The binder covers a surface of a cystatin-A-like protein from Cyprinidae made mostly of loops: the N-terminal segment, a short neighbouring stretch, and a run near the C-terminus rich in aspartate and proline, with a strand valine and another loop aspartate also in reach. The binder is a nanobody (VHH) of 116 residues, numbered sequentially rather than by an antibody scheme. Every structure and every change in binding described here is a computational prediction, unconfirmed by experiment.

Target sequence: MSNFGGWSDIKLFNPEVKRICFEVRPEIEKKIGTDFKIFIPVVYSSQLVAGKNYMFKVLVNVDGDGVCVHALIFQALPCDGGELIVTEIQYPKSVDDPLIPPEHLQK

Starting nanobody: EVQLVESGGGLVQAGGSLGLSCSASGLTFIPSATGWYRQAPGKQREFVARIRSSGSIKYADTVKGRFTISRDNAKNTVYLQMNSLKPEDTAVYYCSSSLSLIDYYWGQGTLVTVSS

Structure prediction before any mutation:
């Protein structure tokens, strides 16, 4: 069970969440300032808000011990247009680093 | 069910030392990695130190040379020896173990207070 209130357990990607992750890839790369050669969604957690927050772990470099991005994404409700916004980036991260949501989103 | 329990926190004067323990129960094999993270009030939880099943160790720059992580596999316990403590080290210290891509566990934390 997640140690961060309001957030789901860690999950493997499914087709729908994978689509969201790839849709926001250009914004993630832009915010970091690099075009990754590898972009492999690994796991995620989600939080129900007025919309939905996602915290993605994405493997972006396999050299050495591996390097990940942890990305926070807000998805607006469908009635609000369903917009996807990258709200925070944590980079570089190790594969072994847990997903840790921003403090202000922890309950 | 895997449970992690931190112990060893307390009040210590600046320049002092304190040893923390993270005891695991319910493990069937050595975690891929076990690490220490700390969180001061109103701040983001931050990485402190990590030991991998391979024995590989990493420290945050702010603690290098002062903190030492170690592991006793027979006791399923990971230790954090903290020396030359500073008031800035005041935080709740959490251990975390990753067993797989989706199996992450956290302890409930132990408070370390460093007085000036």
């Amino acid at each position: 069970m997640s140690n961060f209130g309001g957030w789901s357990d860690i999950k493997l990607f499914n087709p729908e969440v994978k689509r969201i992750c790839f849709e926001v890839r250009p914004e993630i790369e832009k915010k970091i300032g690099t075009d990754f050669k590898i972009f492999i969604p690994v796991v995620y957690s989600s939080q129900l808000v007025a919309g939905k927050n996602y915290m993605f772990k994405v493997l972006v470099n396999v050299d050495g011990d591996g390097v990940c991005v942890h990305a926070l994404i807000f998805q607006a409700l469908p009635c609000d247009g369903g917009e996807l916004i990258v709200t925070e980036i944590q980079y570089p991260k190790s594969v072994d680093d847990p997903l840790i949501p921003p403090e202000h989103l922890q309950k | 069910e895997v449970q992690l329990v931190e112990s060893g926190g307390g009040l210590v004067q600046a320049g002092g030392s304190l040893g923390l323990s993270c005891s695991a129960s319910g493990l069937t094999f050595i975690p891929s990695a076990t690490g220490w993270y700390r969180q001061a009030p109103g701040k983001q939880r931050e990485f402190v130190a990590r030991i991998r099943s391979s024995g590989s160790i990493k420290y945050a720059d702010t603690v290098k040379g002062r903190f030492t992580i170690s592991r006793d596999n027979a006791k399923n316990t990971v230790y954090l020896q903290m020396n030359s403590l500073k008031p800035e080290d005041t935080a709740v210290y959490y251990c975390s173990s990753s067993l797989s891509l989706i199996d992450y566990y956290w302890g409930q934390g132990t408070l370390v207070t460093v007085s000036s």

At the outset, the binder's Ala33 (CDR1), Arg50 and Arg52 (CDR2) face the target's acidic residues Asp65, Asp96 and Asp97. In CDR3, Leu101 rests on target Val42, Ile102 on Ile10, Lys11 and Leu12, and Tyr104 on Ile10 and Pro98. Framework residues Tyr37, Gln44, Arg45 and Trp106 cover the target's N-terminus and proline-rich stretch. Each step makes replacements in the parent sequence, meaning the best design up to that point, and is compared with it.

With A33K, R50N, S98H and Y104R, the first step, affinity will probably fall sharply. The variant cannot be placed reliably on the target, so its contacts are unknown. It gives up the salt bridge from Arg50 to target Asp97 and the ring of Tyr104 against Ile10 and Pro98, while enlarging Ala33 and CDR3 Ser98. No single cause can be picked out.

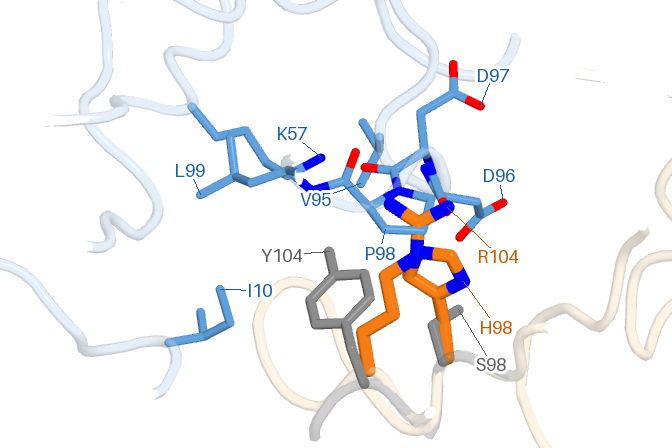
Y104R and S98H, laid onto the parent's pose near target Ile10, Asp96 and Pro98, with old side chains gray, new ones orange and target residues blue. Only one of the repeated predictions is pictured each time, with dashes for its possible hydrogen bonds; the text follows the consensus of the predictions, so the two can differ.

For R50T, I102L and Y104W, predicted binding is lower. The short Thr50 loses arginine's contacts with target Asp96 and Asp97, and framework Tyr37 loses its hydrogen bond to Asp97. Leu102 keeps the same partners as isoleucine, whereas Trp104 leaves Ile10 and lies along Asp96, Asp97 and Pro98. A large, mostly nonpolar ring may be a poor neighbour for aspartates that have just lost polar partners.

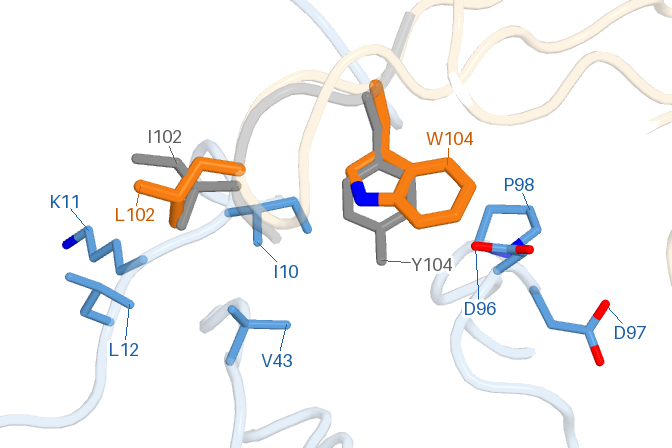
Y104W and I102L with target Ile10, Lys11, Leu12 and Asp96 to Pro98.

The variant carrying S98D, I102W and Y104F is expected to bind far more weakly than the parent sequence. No dependable model of the complex emerges. The binder's new Asp98 would bring negative charge toward an acidic loop, and tryptophan may overfill the place of Ile102 beside target Leu12. Phe104 loses only a hydroxyl, but its effect cannot be separated from the others.

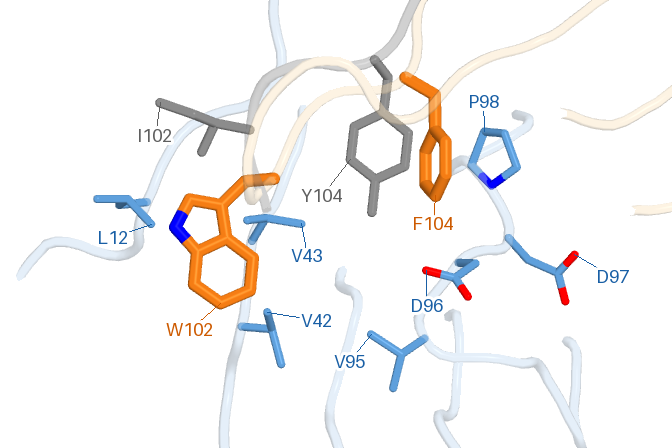
I102W and Y104F, laid onto the parent's pose near target Leu12, Val42 and Pro98.

After S32K and R50V, affinity will probably stay about where it is. Val50 has no lasting contact with the target, so the salt bridge to Asp97 disappears, as do the Tyr37 hydrogen bond and the contact of Arg45 with target Ile100. Lys32, in CDR1, only grazes Asp96. Either its charge compensates or the bridge from position 50 is dispensable, which cautions against blaming R50T alone in the second step. The parent is retained.

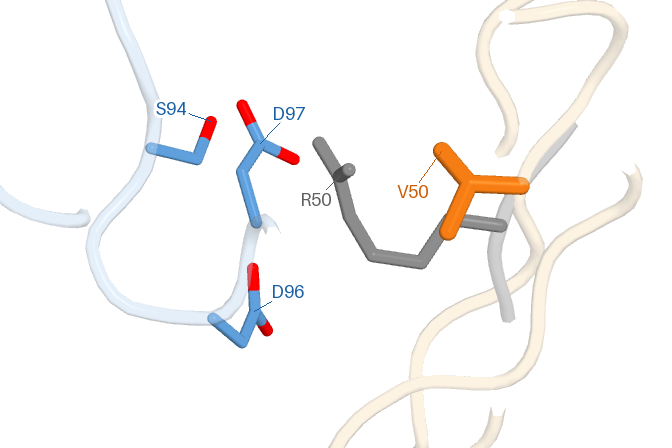
R50V with target Ser94, Asp96 and Asp97.

For L101E with I102W, computed binding is much lower. Glu101 no longer touches target Val42, whose hydrocarbon side chain offers a carboxylate nothing. Trp102 abandons Ile10, Lys11 and Leu12 for Val42, Val43 and Lys57. Both original CDR3 contacts are thus gone, and the relocated ring apparently does not make up for them.

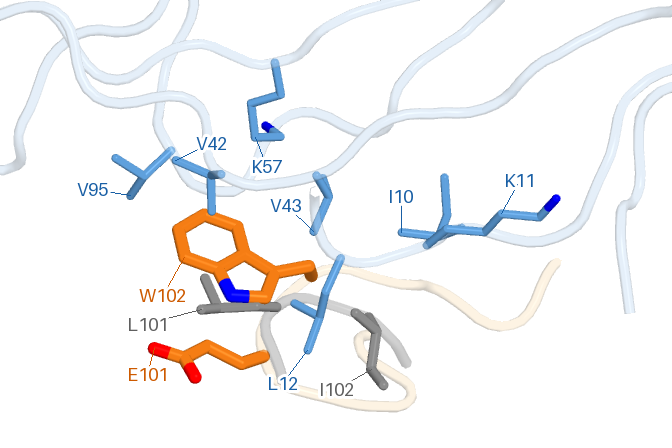
I102W and L101E with target Ile10 to Leu12, Val42, Val43 and Lys57.

The S96R and L101F variant is predicted to be a far weaker binder than its parent. Its position on the target is uncertain. The binder's Ser96, at the base of CDR3, only brushes target Pro98, and there may be no room there for arginine. Phe101 remains hydrophobic but could fit against Val42 less well than leucine.

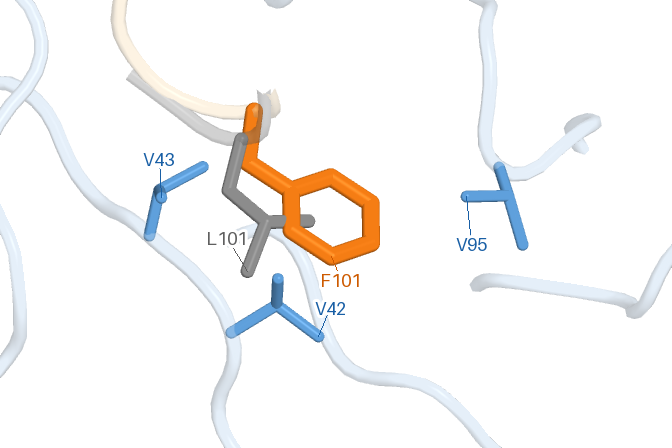
L101F with target Val42, Val43 and Val95.

In the event of R52E, L101I, I102M and Y104I, affinity will probably drop steeply. The modelling again settles on no trustworthy arrangement. In the parent, Arg52 forms salt bridges with target Asp65 and Asp96 and a hydrogen bond with Ser94, and glutamate would turn that attraction into repulsion. This is a plausible cause, although the CDR3 replacements also reshape the side chains facing Val42, Leu12 and Pro98.

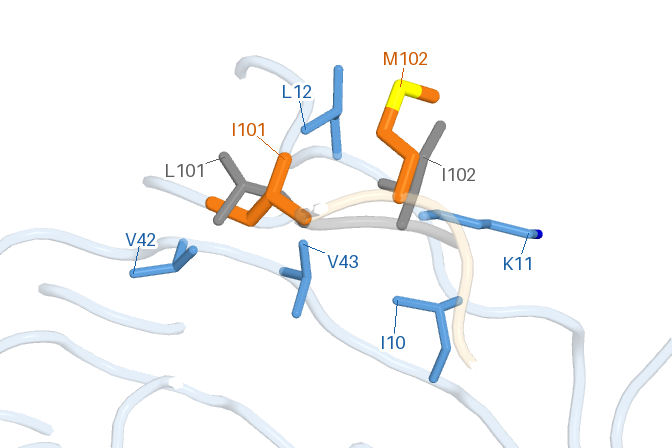
I102M and L101I, laid onto the parent's pose near target Ile10 to Leu12, Val42 and Val43.

For R50L, R52I and S98A, modelled binding is far lower. There is no credible complex to inspect, but both CDR2 arginines have become hydrocarbons, which cannot pair with target Asp65, Asp96 or Asp97. Since valine was tolerated at position 50 alongside Lys32, suspicion falls more on the loss of Arg52, or of both charges at once, than on the small change at Ser98.

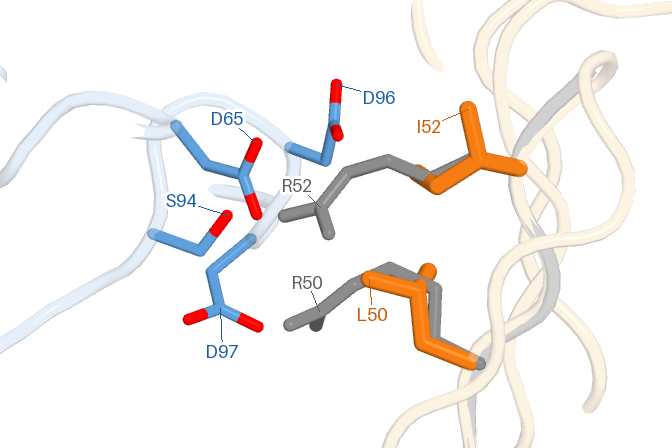
R52I and R50L, laid onto the parent's pose near target Asp65, Ser94, Asp96 and Asp97.

The S98M and Y104Q variant is predicted to be a stronger binder than the parent sequence. Where Ser98 made no persistent contact, the longer, flexible Met98 reaches target Asp96. Gln104 keeps tyrosine's contacts with Ile10 and Pro98, and adds a hydrogen bond to the backbone of Leu99. Either gain could account for the result, and both replacements pass into the new parent.

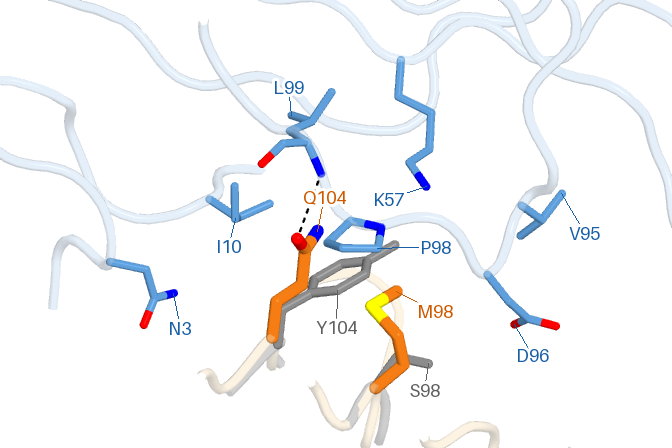
Y104Q and S98M with target Ile10, Asp96, Pro98 and Leu99.

With F29G, A33S, R50K and I102V, affinity will probably increase. Ser33 adds a hydrogen bond to target Asp96, which alanine could only touch, and Lys50 forms salt bridges with both Asp96 and Asp97, where arginine bridged only to Asp97. The smaller Val102 still meets Ile10 and Leu12, and CDR1 position 29 stays off the interface. Better polar pairing around Asp96 may outweigh the lost hydrogen bonds from Tyr37 to Asp97 and from Gln44 to the Ile100 backbone, and a looser fit of Arg52 against Asp65. All four replacements are carried forward.

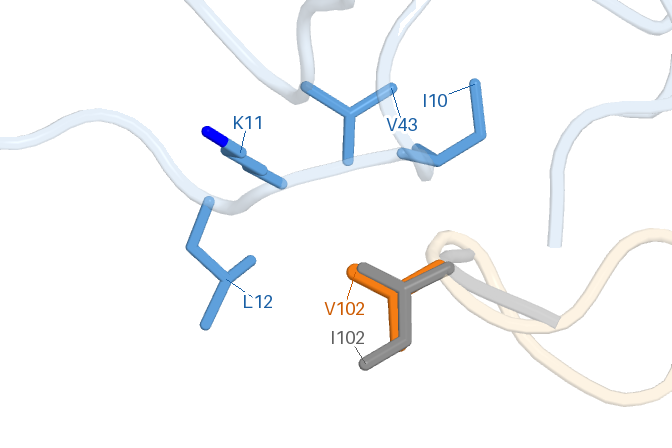
I102V with target Ile10, Lys11, Leu12 and Val43.

For S32K, S33R and S54D, predicted binding is higher. Arg33 lies against target Asp96 and hydrogen bonds to its backbone, while neither Lys32 nor CDR2 Asp54 holds a contact. In the framework, Gln44 regains its bond to Ile100 and Arg45 gains one to Asn3, though Tyr37, Lys50 and Val102 each lose some packing. Added positive charge near the acidic loop may help, but Arg33 is not tested alone. This variant becomes the parent.

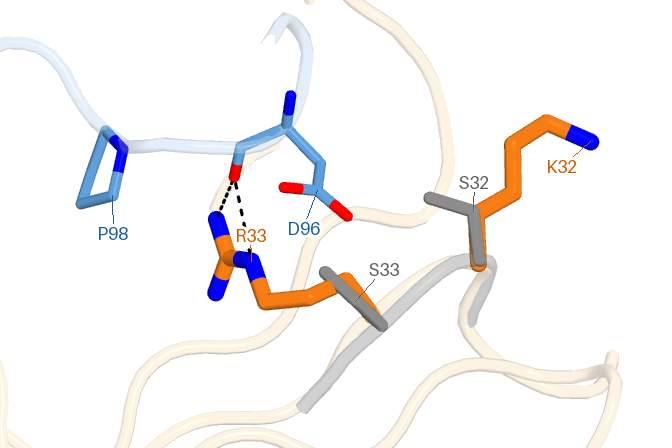
S33R and S32K with target Asp96 and Pro98.

The variant with R33A, K50R and Q104Y, which restores three starting residues, is expected to bind more weakly than the parent sequence. Ala33 loses the backbone hydrogen bond to target Asp96, Arg50 bridges to Asp96 but not Asp97, and Arg45 lets go of Asn3. Tyr104, however, bonds to the Val95 backbone and lies along Asp96 to Pro98, where Gln104 had come to make only glancing contact, and Tyr37 recovers its bond to Asp97. A fuller set of contacts evidently need not improve the prediction; the loss of charge pairing may matter more.

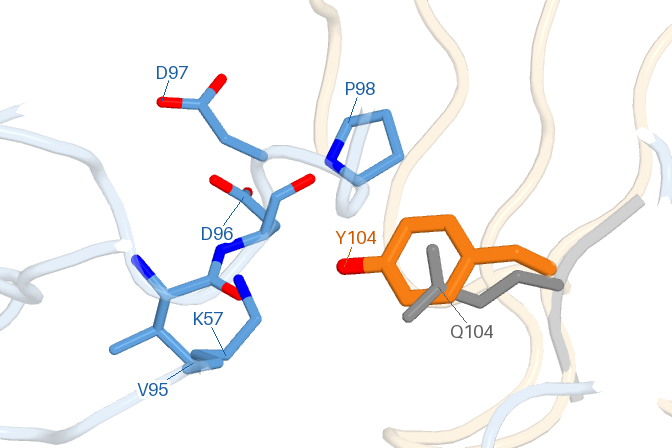
Q104Y with target Val95, Asp96, Asp97 and Pro98.

After R52M and L101P, affinity will probably decrease greatly. The variant finds no well-defined place on the target. Methionine has much of arginine's length but no charge to offer Asp65 and Asp96, and proline may both bend CDR3 and withdraw the contact with target Val42.

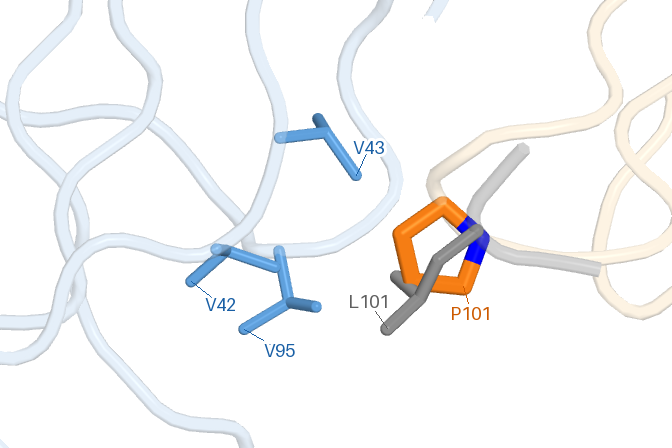
L101P, laid onto the parent's pose near target Val42, Val43 and Val95.

For R33M and R52Y, computed binding is much lower. Met33 still touches target Asp96 but without the hydrogen bond, and Tyr52 merely skims Ser94 and Asp96 in place of arginine's salt bridges. Lys50 also loses its bridge to Asp96. New nonpolar contacts from Tyr37, Met98 and Val102 seem unable to compensate for leaving that aspartate without a charged partner.

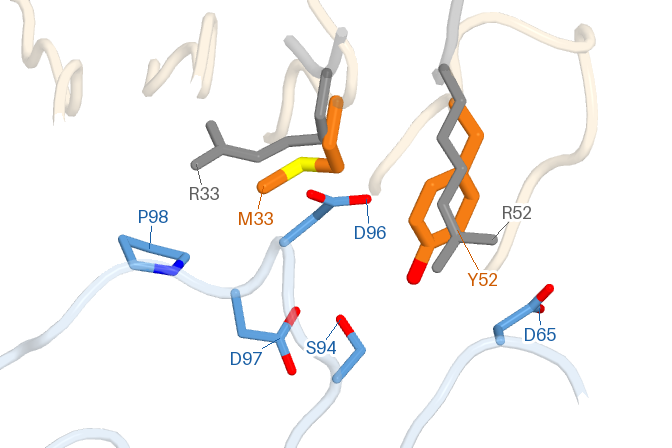
R33M and R52Y with target Asp65, Ser94, Asp96 and Asp97.

The R33I, R52E and V102T variant is predicted to be a far weaker binder than its parent. Ile33 keeps only nonpolar contact with target Asp96, Glu52 disengages from the target, and Lys50 loses its bridge to Asp97. Thr102, a polar counterpart of valine, retains Leu12 but not Lys11. As in the seventh step, reversed charge facing Asp65 and Asp96 is a likely contributor.

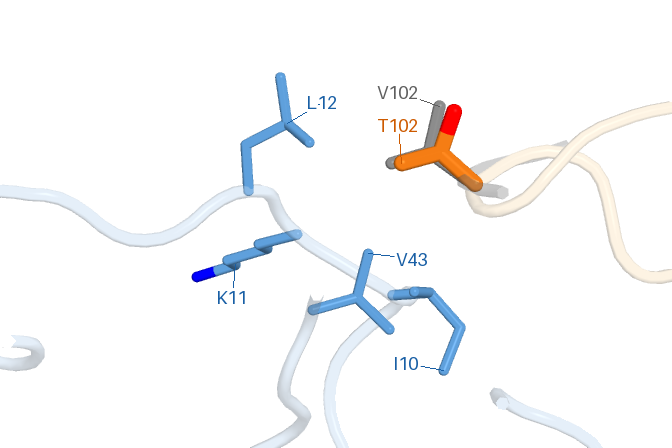
V102T with target Ile10, Lys11, Leu12 and Val43.

In the event of R33G and L101Y, affinity will probably decline. Gly33 has no side chain and loses contact with target Asp96, while framework Gln44 and Arg45 release Ile100. Tyr101 keeps Val42 and also reaches Val95, so an aromatic ring can be accommodated here. The setback is smaller than in the other variants that lose Arg33 together with Arg52, possibly because Arg52 remains.

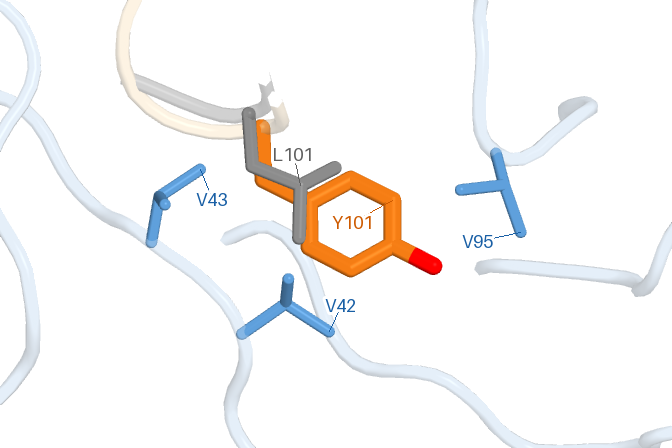
L101Y with target Val42, Val43 and Val95.

The best design overall is the one from the eleventh step. It differs from the start by F29G, S32K, A33R, R50K, S54D, S98M, I102V and Y104Q, is predicted to bind far better, and has a confidently modelled interface.

Final nanobody: EVQLVESGGGLVQAGGSLGLSCSASGLTGIPKRTGWYRQAPGKQREFVAKIRSDGSIKYADTVKGRFTISRDNAKNTVYLQMNSLKPEDTAVYYCSSMLSLVDQYWGQGTLVTVSS

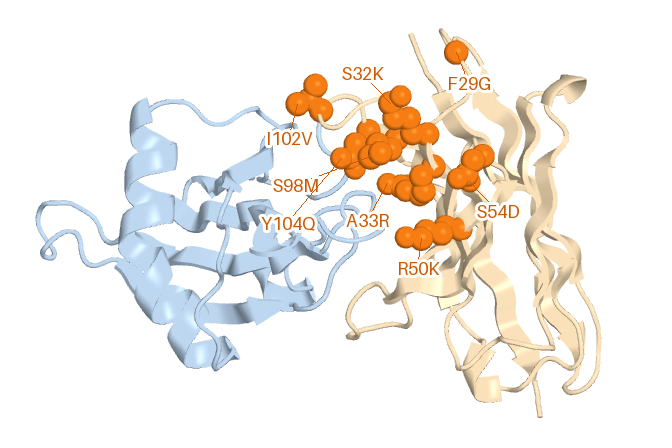
The final complex, with the target pale blue, the binder pale orange and side chains that differ from the start as orange spheres.

The predictions favor, above all, positive charge facing the target's Asp65, Asp96 and Asp97. Arg52 has the most consistent support, since every variant lacking it is predicted to bind far worse, although each also carries other replacements. Arg33, bonded to the Asp96 backbone, and Lys50, bridging Asp96 and Asp97, complete the cluster, with position 50 appearing more tolerant than 52. In CDR3, they favor aliphatic side chains of moderate size: Met98 against Asp96, Leu101 against Val42, and Val102 against Lys11 and Leu12. Glutamine at 104 accompanies improvement, though it contributes little direct contact in the final model. Framework Tyr37, Gln44, Arg45, Trp106 and Gly107, never varied, supply nonpolar contacts with target Phe4, Pro98 and Ile100 and hydrogen bonds to Asn3 and the nearby C-terminal backbone. On this evidence, a binder should avoid acidic or neutral residues at 52, stripping Asp96 of its polar partners, charge or proline at 101, and tryptophan at 102.